Interviewer: The target is galacturonan 1,4-alpha-galacturonidase from Hypocreomycetidae: MMFSPQLLVGLLNLPSLALASPHASPQSIPDDQRYCHVPASCSHGGDDAPRILAAIKKCNNGGTVVLDKVYRIASPLDLTFLQHIDIVITGEIHFADEDVYYWAENSFKYKFQNQSVFWKLGGEDVNIYGDLGNDKSVIDGHGQAYWEEIRTNKSLFRPMLFAFDGMHGAVMSNLRMRNPPHWFNIIANSSDILISNIHLNATSLNRVVIANSDGWDTIRI

The starting minibinder is: MKVYRFKAENFTLRIKNLPEGVMLFINQSKNKVEFYASGDVDITISSDDDDDVTVIDVTVKEDE

Predicted structure:
């Protein structure tokens, strides 16, 4: 046998599967790639957060969660336990806006300048991506409801879309982020992060004084 | 807090390491992307001439 280790390594270095996260070892590895699809509420009053959480728990440690529908998130999601997981967002994530005071009270708080987020993401070896080839793949904060309410309540807490909190080794790509009530995102206590091909858009549907709350877009300290 | 602003339609953000207690915020105003840092970080901005992509590298300042 005239087979050299370097040649074998070269053939095994065809990295077409590297993006598939090769978690296999040399010993007999079960072929159990898991896919977790999440059904969505079709009604305005539904909350998809518990089903999303359950799917992520099921597919954590080697699986793939597929969020390909229109989801309504009406309660906080603490996803700081992620390990070796892909989260595919080819659909739409909408943070509920019927009661902005619910979110003002219940969003995740950060001590720095009273910041908060709807959603926390953390852990290790996480790949989050969508598909900008169609009109989907969006995370929408529904900021309009907040911009209208702060005209009468200037002290209203306004969440950002999400935080990376304790995230180590993550890629986020090919997503739209739309209309956060405040700023877009926080990254804290994180390392080896790559974020690419993200489309940010914050546009008021009503360009009257609320959307021109430049005092609310004040980011200087 | 330090503020970094640049005009980009596409960007790649790479973060090597954020120290505990340092937060990076991402915002957008019109067609400008903004990063705010609550503490000391090194931010390097460069562009790839071939594909017009702005690359933002965020690292912690190294001790001497």
């Amino acid at each position: 046998m005239m087979f050299s280790p370097q040649l074998l390594v070269g053939l095994l270095n065809l990295p077409s599967l590297a993006l598939a996260s090769p978690h296999a070892s040399p010993q007999s590895i079960p072929d159990d790639q898991r896919y977790c699809h999440v059904p969505a509420s079709c009604s305005h009053g539904g909350d998809d957060a518990p089903r999303i959480l359950a799917a992520i728990k099921k597919c954590n440690n080697g699986g793939t969660v597929v969020l390909d529908k229109v989801y309504r998130i009406a309660s906080p999601l603490d996803l700081t336990f992620l390990q070796h997981i892909d989260i595919v967002i080819t659909g739409e994530i909408h943070f509920a806006d019927e009661d902005v005071y619910y979110w003002a009270e219940n969003s995740f708080k950060y001590k720095f300048q009273n910041q908060s987020v709807f959603w926390k993401l953390g852990g290790e070896d996480v790949n989050i991506y969508g598909d900008l080839g169609n009109d989907k793949s969006v995370i929408d904060g529904h900021g309009q409801a907040y911009w209208e309410e702060i005209r009468t309540n200037k002290s209203l807490f306004r969440p950002m879309l999400f935080a990376f909190d304790g995230m180590h080794g993550a890629v986020m790509s090919n997503l739209r982020m739309r209309n956060p009530p405040h700023w877009f995102n926080i990254i804290a206590n994180s390392s080896d992060i790559l974020i690419s091909n993200i489309h940010l858009n914050a546009t008021s549907l009503n360009r009257v004084v609320i959307a021109n709350s430049d005092g609310w877009d004040t980011i200087r300290i | 807090m330090k503020v970094y602003r640049f005009k980009a339609e596409n960007f790649t953000l790479r973060i090597k390491n954020l120290p505990e207690g340092v937060m990076l915020f991402i915002n957008q105003s019109k067609n400008k992307v903004e990063f705010y840092a609550s503490g000391d970080v090194d931010i390097t901005i460069s562009s790839d001439d071939d594909d017009d992509v702005t690359v933002i590298d965020v690292t912690v300042k190294e001790d001497e």

Designer: All structures and binding effects here are computed, and would need experiments to confirm them.

Interviewer: The first candidate changes the binder's M to F at position 23 and Q to T at position 28. What do the originals touch?

Designer: M23, in a loop, rests on target Y110, F112 and I186, and Q28, in strand 3, on F184 and L200. Predicted binding is greatly reduced, with no reliable placement on the target. A rigid ring may not fit where flexible methionine does, though either replacement could be responsible.

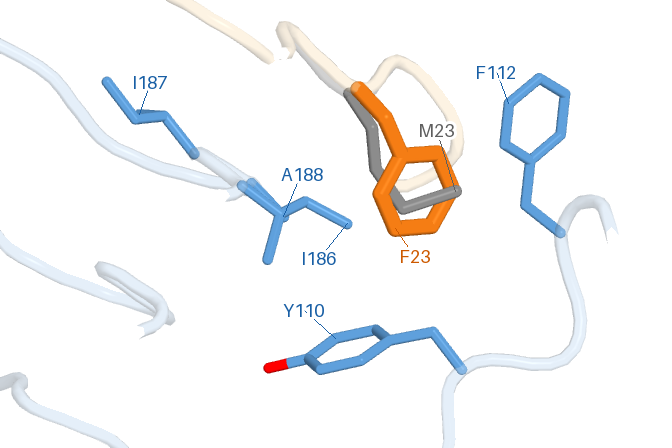
M to F at position 23 near target Y110, F112 and I186, with the old side chain gray, the new orange and the target blue. Here and below, any dashes link polar atoms that lie close in one sampled model; the discussion ignores those that don't recur across predictions.

Interviewer: What about K to L at position 16, L to K at 18 and F to H at 25?

Designer: Binder K16 and L18 form backbone hydrogen bonds with target D192 and S190, and L18 also leans on I187. Binder F25 nestles among F112, Q115, M160, W183 and I186. The candidate is predicted to bind far worse than the reference, still the starting design, and its position is uncertain. Lysine and histidine probably bring too much polarity to greasy surfaces.

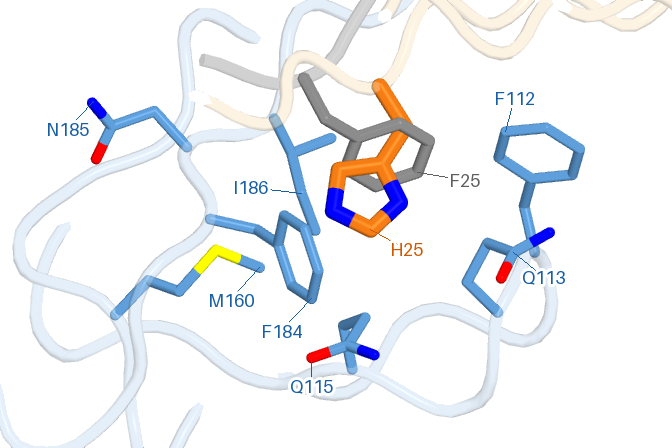
F to H at position 25, with target F112, Q115, M160 and I186.

Interviewer: And L to F at position 13 with I to W at 15?

Designer: Both lie in binder strand 2, which pairs with a target strand. L13 contacts target I195, while I15 bonds to the D192 and I193 backbone and presses against I187 and I193. The calculation strongly disfavors this pair and yields no dependable complex. Bulky rings might pry the strands apart.

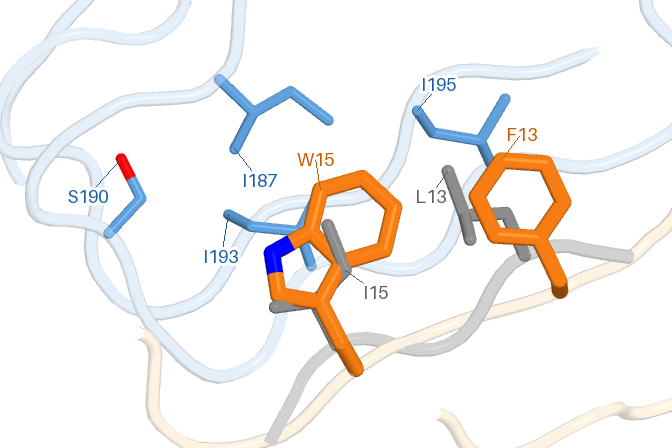
I to W at position 15 and L to F at 13, beside target I187, I193 and I195.

Interviewer: How does F to L at position 11 fare?

Designer: Binder F11, also in strand 2, grazes target I195 through I198. The candidate comes out behind in the prediction. Leucine no longer reaches I198, and binder G21 loses a hydrogen bond to N189, though M23 gains contact with A188. The shorter reach may matter in this setting.

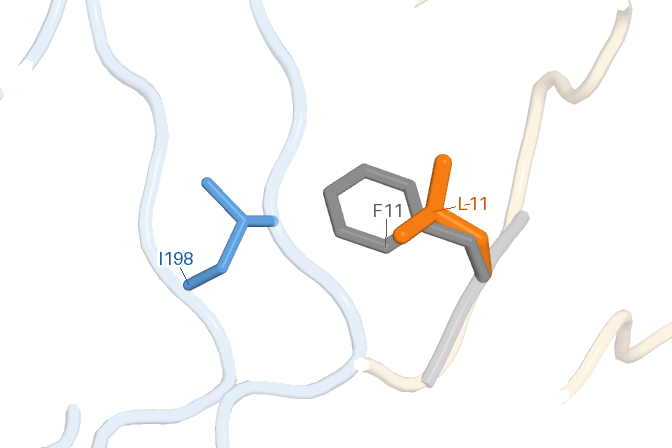
F to L at position 11, near target I198.

Interviewer: Take M to L at position 1 and I to F at 26.

Designer: Binder M1 lies against target F112. I26, in strand 3, bonds to the F184 and N185 backbone and rests on N185. Predicted binding is reduced. L1 keeps its contact, but F26 loses the F184 bond and binder Q28 comes off F184, so the ring possibly disturbs the strand pairing.

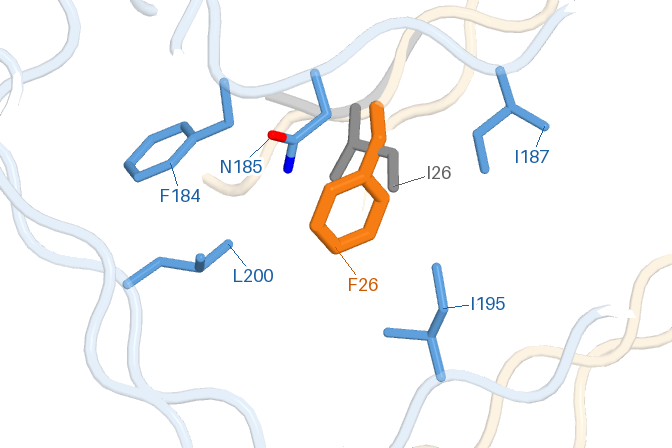
I to F at position 26, with target F184, N185 and I187.

Interviewer: What of T to A at position 12 and D to E at 63?

Designer: Binder T12, in strand 2, sits against target S196, while loop residue D63 has no lasting target contact. This candidate is predicted to bind better and becomes the reference. A12 only skims L194 through S196, E63 stays clear, and binder G21 loses its bond to N189. These contacts don't explain the gain.

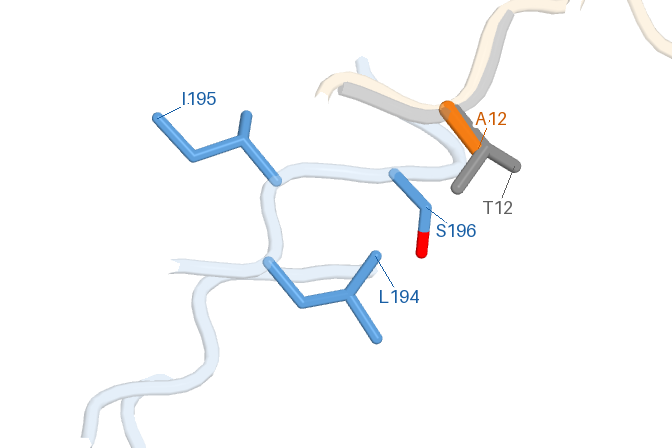
T to A at position 12, beside target L194, I195 and S196.

Interviewer: Then N to Q at position 17 with I to Y at 26?

Designer: Binder N17, in a loop, brushes target S190 and S191, and I26 pairs with F184 and N185. The candidate falls far behind in the prediction, without a trustworthy binding position. Together with the phenylalanine result, this suggests that aromatics crowd position 26, although neither appears alone.

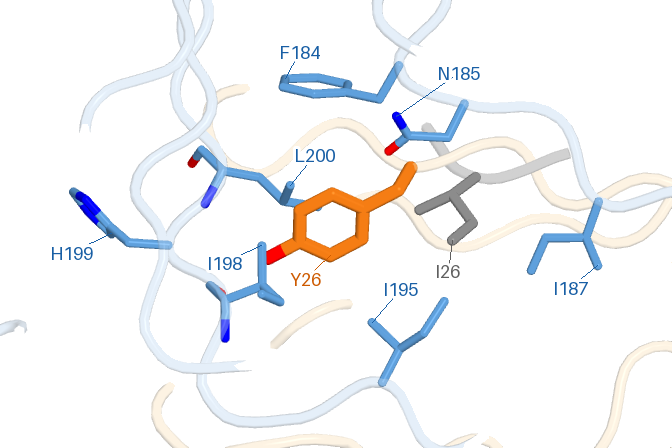
I to Y at position 26, overlaid on the reference near target F184, N185 and I187.

Interviewer: Suppose we combine F to L at position 11, L to V at 18 and V to T at 22.

Designer: In this reference, binder F11 bonds to the target's N197 backbone and touches L200. L18 contacts I187 and S190, and loop residue V22 grazes I187 through N189. Predicted binding is improved, so all three carry forward. The binder shifts: V18 adds a backbone bond to N189, F25 and N27 reach F184, and I26 reaches I187, while L11 and T22 touch only lightly and some strand 2 packing is lost. Compact valine may let the loop settle closer. L11 was disfavored alone earlier, so context may matter.

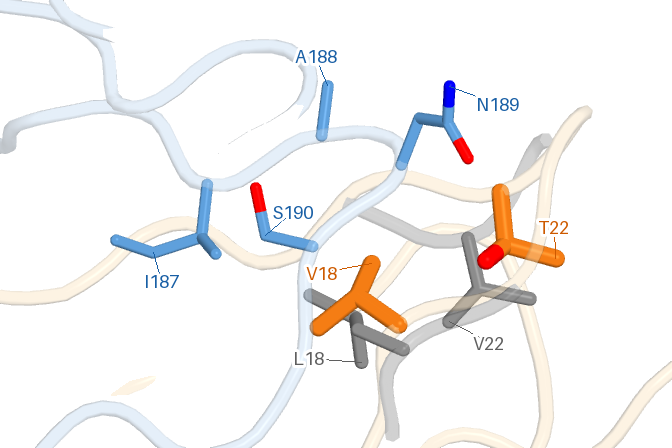
L to V at position 18 and V to T at 22, along target I187 through S190.

Interviewer: How about L to F at position 11, V to A at 18 and N to R at 27?

Designer: Binder L11 skims target S196 and N197, V18 rests on I187 and bonds to N189 and S190, and N27, in strand 3, lies against W183 and F184. This set is heavily disfavored by the calculation, and no convincing complex forms. Alanine may cover too little of I187, or long, charged arginine may fit poorly beside the aromatics.

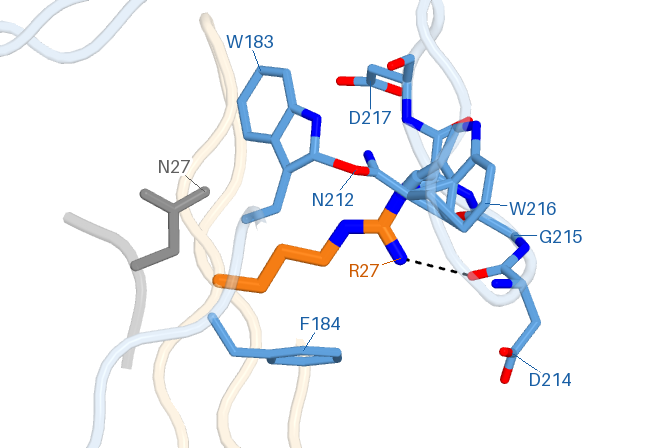
N to R at position 27, near target W183, F184 and W216.

Interviewer: And A to T at position 12 with S to E at 29?

Designer: Binder A12 lightly touches target L194 through S196, and S29, in strand 3, brushes I198 and L200. The candidate is predicted to bind much worse. T12 regains S196, but E29 has no stable contact, and the binder moves, pulling F25 and N27 off F184. Losing that packing may outweigh the contacts regained along strand 2.

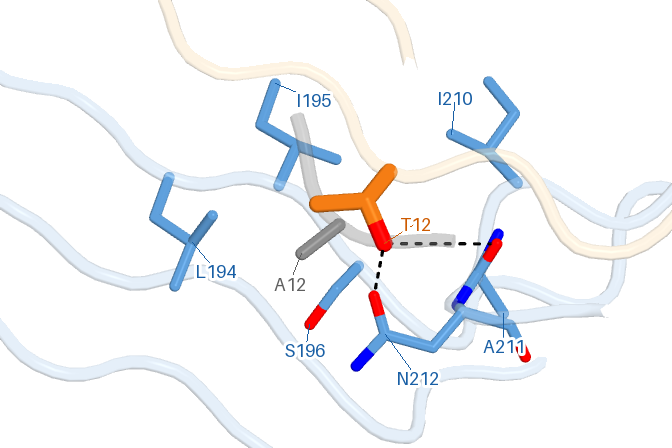
A to T at position 12, with target L194, I195 and S196.

Interviewer: What happens with M to F at position 23, S to E at 29 and K to L at 32?

Designer: Binder M23 covers target Y110, F112 and I186, S29 is near I198 and L200, and K32, in strand 4, has no regular partner. Predicted binding drops sharply. The binder is displaced, and none of the new residues holds a target contact. Giving up methionine's hydrophobic packing is a plausible contributor.

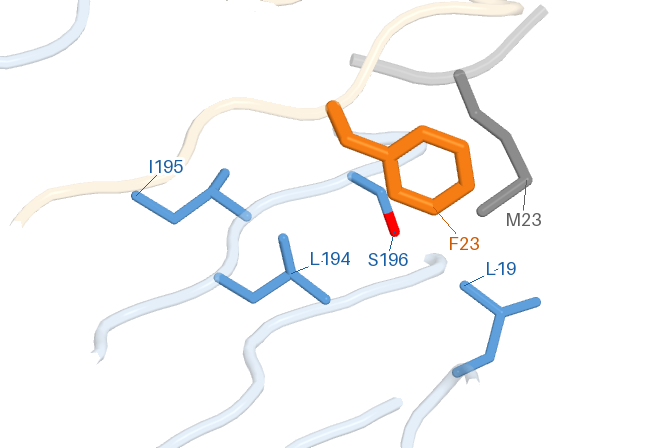
M to F at position 23, with the two binders overlaid and target L194, I195 and S196 drawn.

Interviewer: Consider V to A at position 18, F to A at 25 and N to R at 27.

Designer: Binder V18 sits on target I187, F25 among F112, Q115, M160, F184 and I186, and N27 against W183 and F184. The prediction puts this candidate far behind, with no credible placement. Removing the ring probably leaves a hydrophobic gap, but the other two replacements also appear in an earlier, heavily disfavored set.

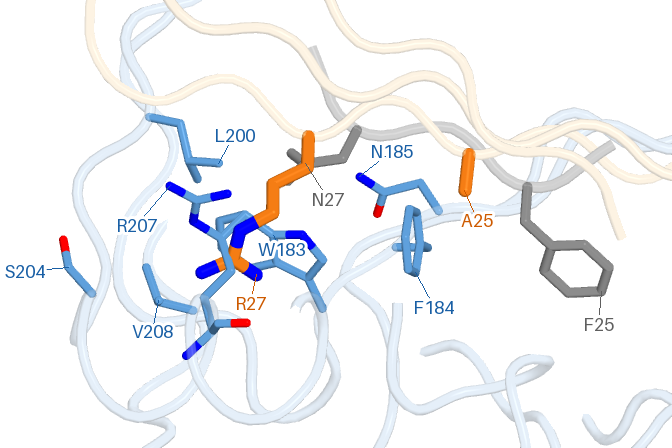
F to A at position 25 and N to R at 27, overlaid on the reference near target W183, F184 and N185.

Interviewer: What does S to E at position 29 do alone?

Designer: Binder S29 just reaches target I198 and L200. The replacement is disfavored by the calculation. E29 grazes I198 and L205, while binder Q28 loses its hydrogen bond and packing with I195. A carboxylate probably suits these nonpolar neighbors poorly, which could account for part of both earlier losses involving E29.

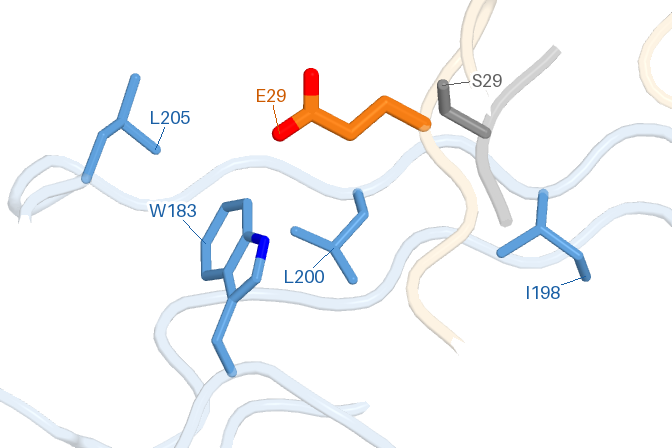
S to E at position 29, among target I198, L200 and L205.

Interviewer: And L to F at position 13 with K to R at 32?

Designer: Binder L13 bonds to the target's I195 backbone, and K32 makes no persistent contact. Predicted binding is reduced. F13 keeps the bond and R32 stays free, but the binder shifts, separating Q28 from I195 and breaking K30's backbone bond to I198. Extra bulk at 13 may again be unwelcome.

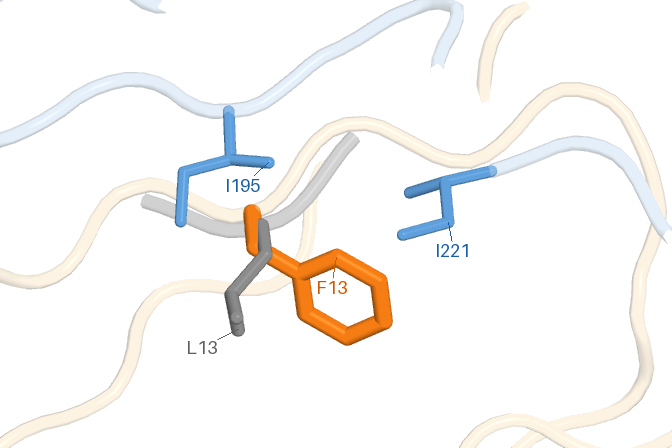
L to F at position 13, near target I195 and I221.

Interviewer: How about D to E at position 57?

Designer: Binder D57, in strand 6, has no sustained contact with the target. The candidate comes out ahead in the prediction and is the new reference. E57 makes no contact either. Binder R14 regains target L194, while Q28 loses its hydrogen bond to I195. Glutamate generally suits strands better than aspartate, so the benefit may arise within the binder's fold.

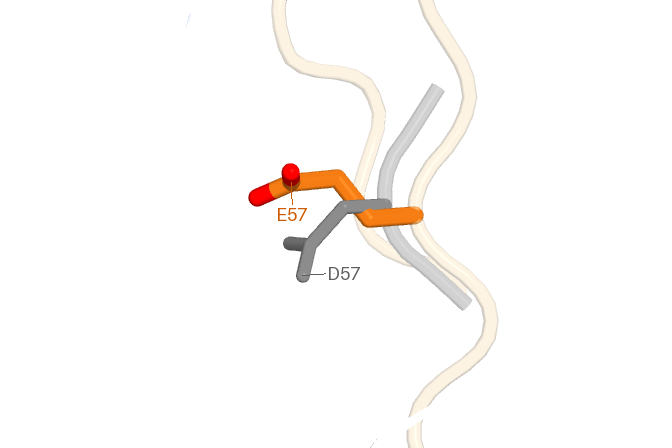
D to E at position 57, with no target residue close enough to draw.

Interviewer: What about F to Y at position 35?

Designer: Binder F35, in strand 4, brushes target F184. The candidate is predicted to bind far worse. Y35 grazes W216 instead, binder E34 loses a hydrogen bond to W183, and Q28 leaves I198. The added hydroxyl may be hard to accommodate, nudging nearby residues out of place.

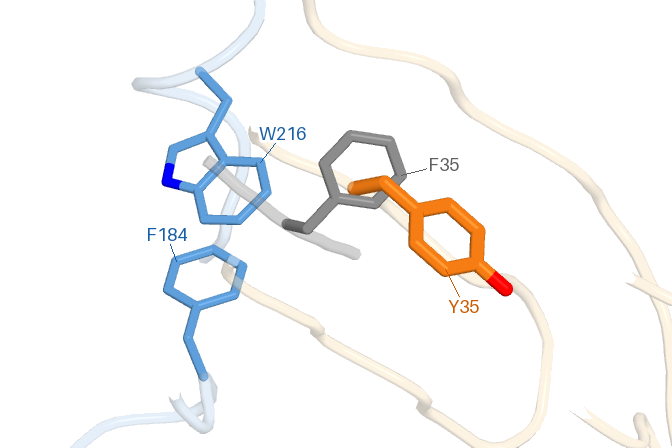
F to Y at position 35, with target F184 and W216.

Interviewer: And K to Y at position 2 with K to S at 16?

Designer: Both are binder loop residues: K2 has no steady partner, and K16 bonds to the target's D192 backbone. The calculation disfavors the pair. Y2 skims R220, S16 keeps the bond, and binder V18 gains A188. Losing positive charge near acidic D192 might matter, but the contacts show no clear cause.

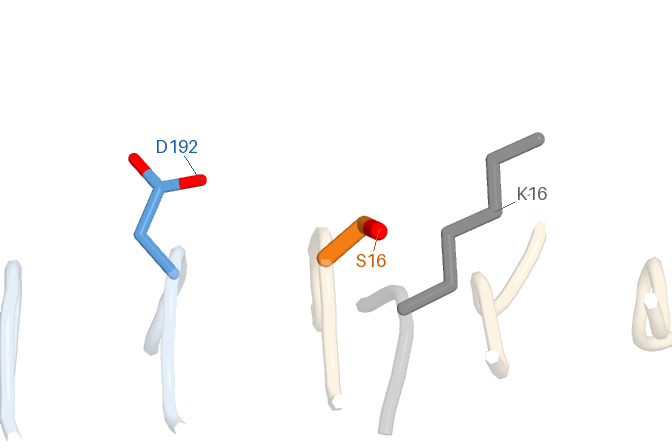
K to S at position 16, beside target D192.

Interviewer: Which design is best overall?

Designer: The one carrying L11, A12, V18, T22, E57 and E63. It is predicted to bind far better than the start, with a confidently modelled interface: MKVYRFKAENLALRIKNVPEGTMLFINQSKNKVEFYASGDVDITISSDDDDDVTVIEVTVKEEE

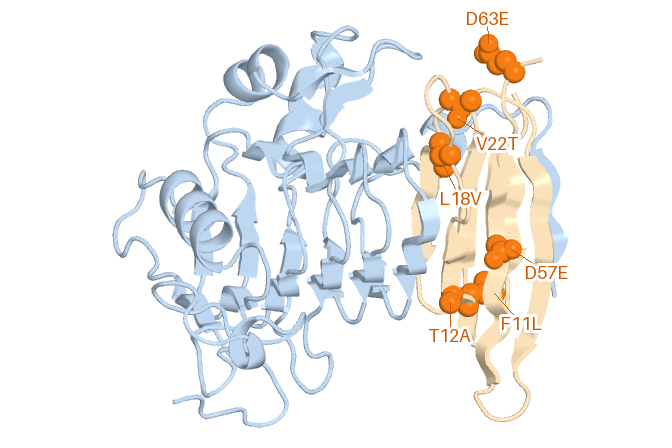
The final complex, with the target pale blue, the binder pale orange and the changed side chains as orange spheres.

Interviewer: What does this target want from a binder?

Designer: The predictions favor backbone pairing backed by closely fitting hydrophobic side chains. Binder L13, I15, K16 and V18 bond along target N189 to I195, L24 and I26 pair with I187 and N185, and K30 with I198. Aliphatic residues suit 13, 15, 18 and 26. Flexible M23 and aromatic F25 cover the patch around target F112 and I186, while N27, E34 and Y36 engage W183 and F184. Away from the interface, glutamate is favored at 57.

The clearest things to avoid in the predictions are glutamate at 29 and tyrosine at 35, each disfavored alone. Combined replacements also argue, less directly, against aromatics at 13, 15, 23 and 26, lysine or alanine at 18, arginine at 27, and losing the phenylalanine at 25.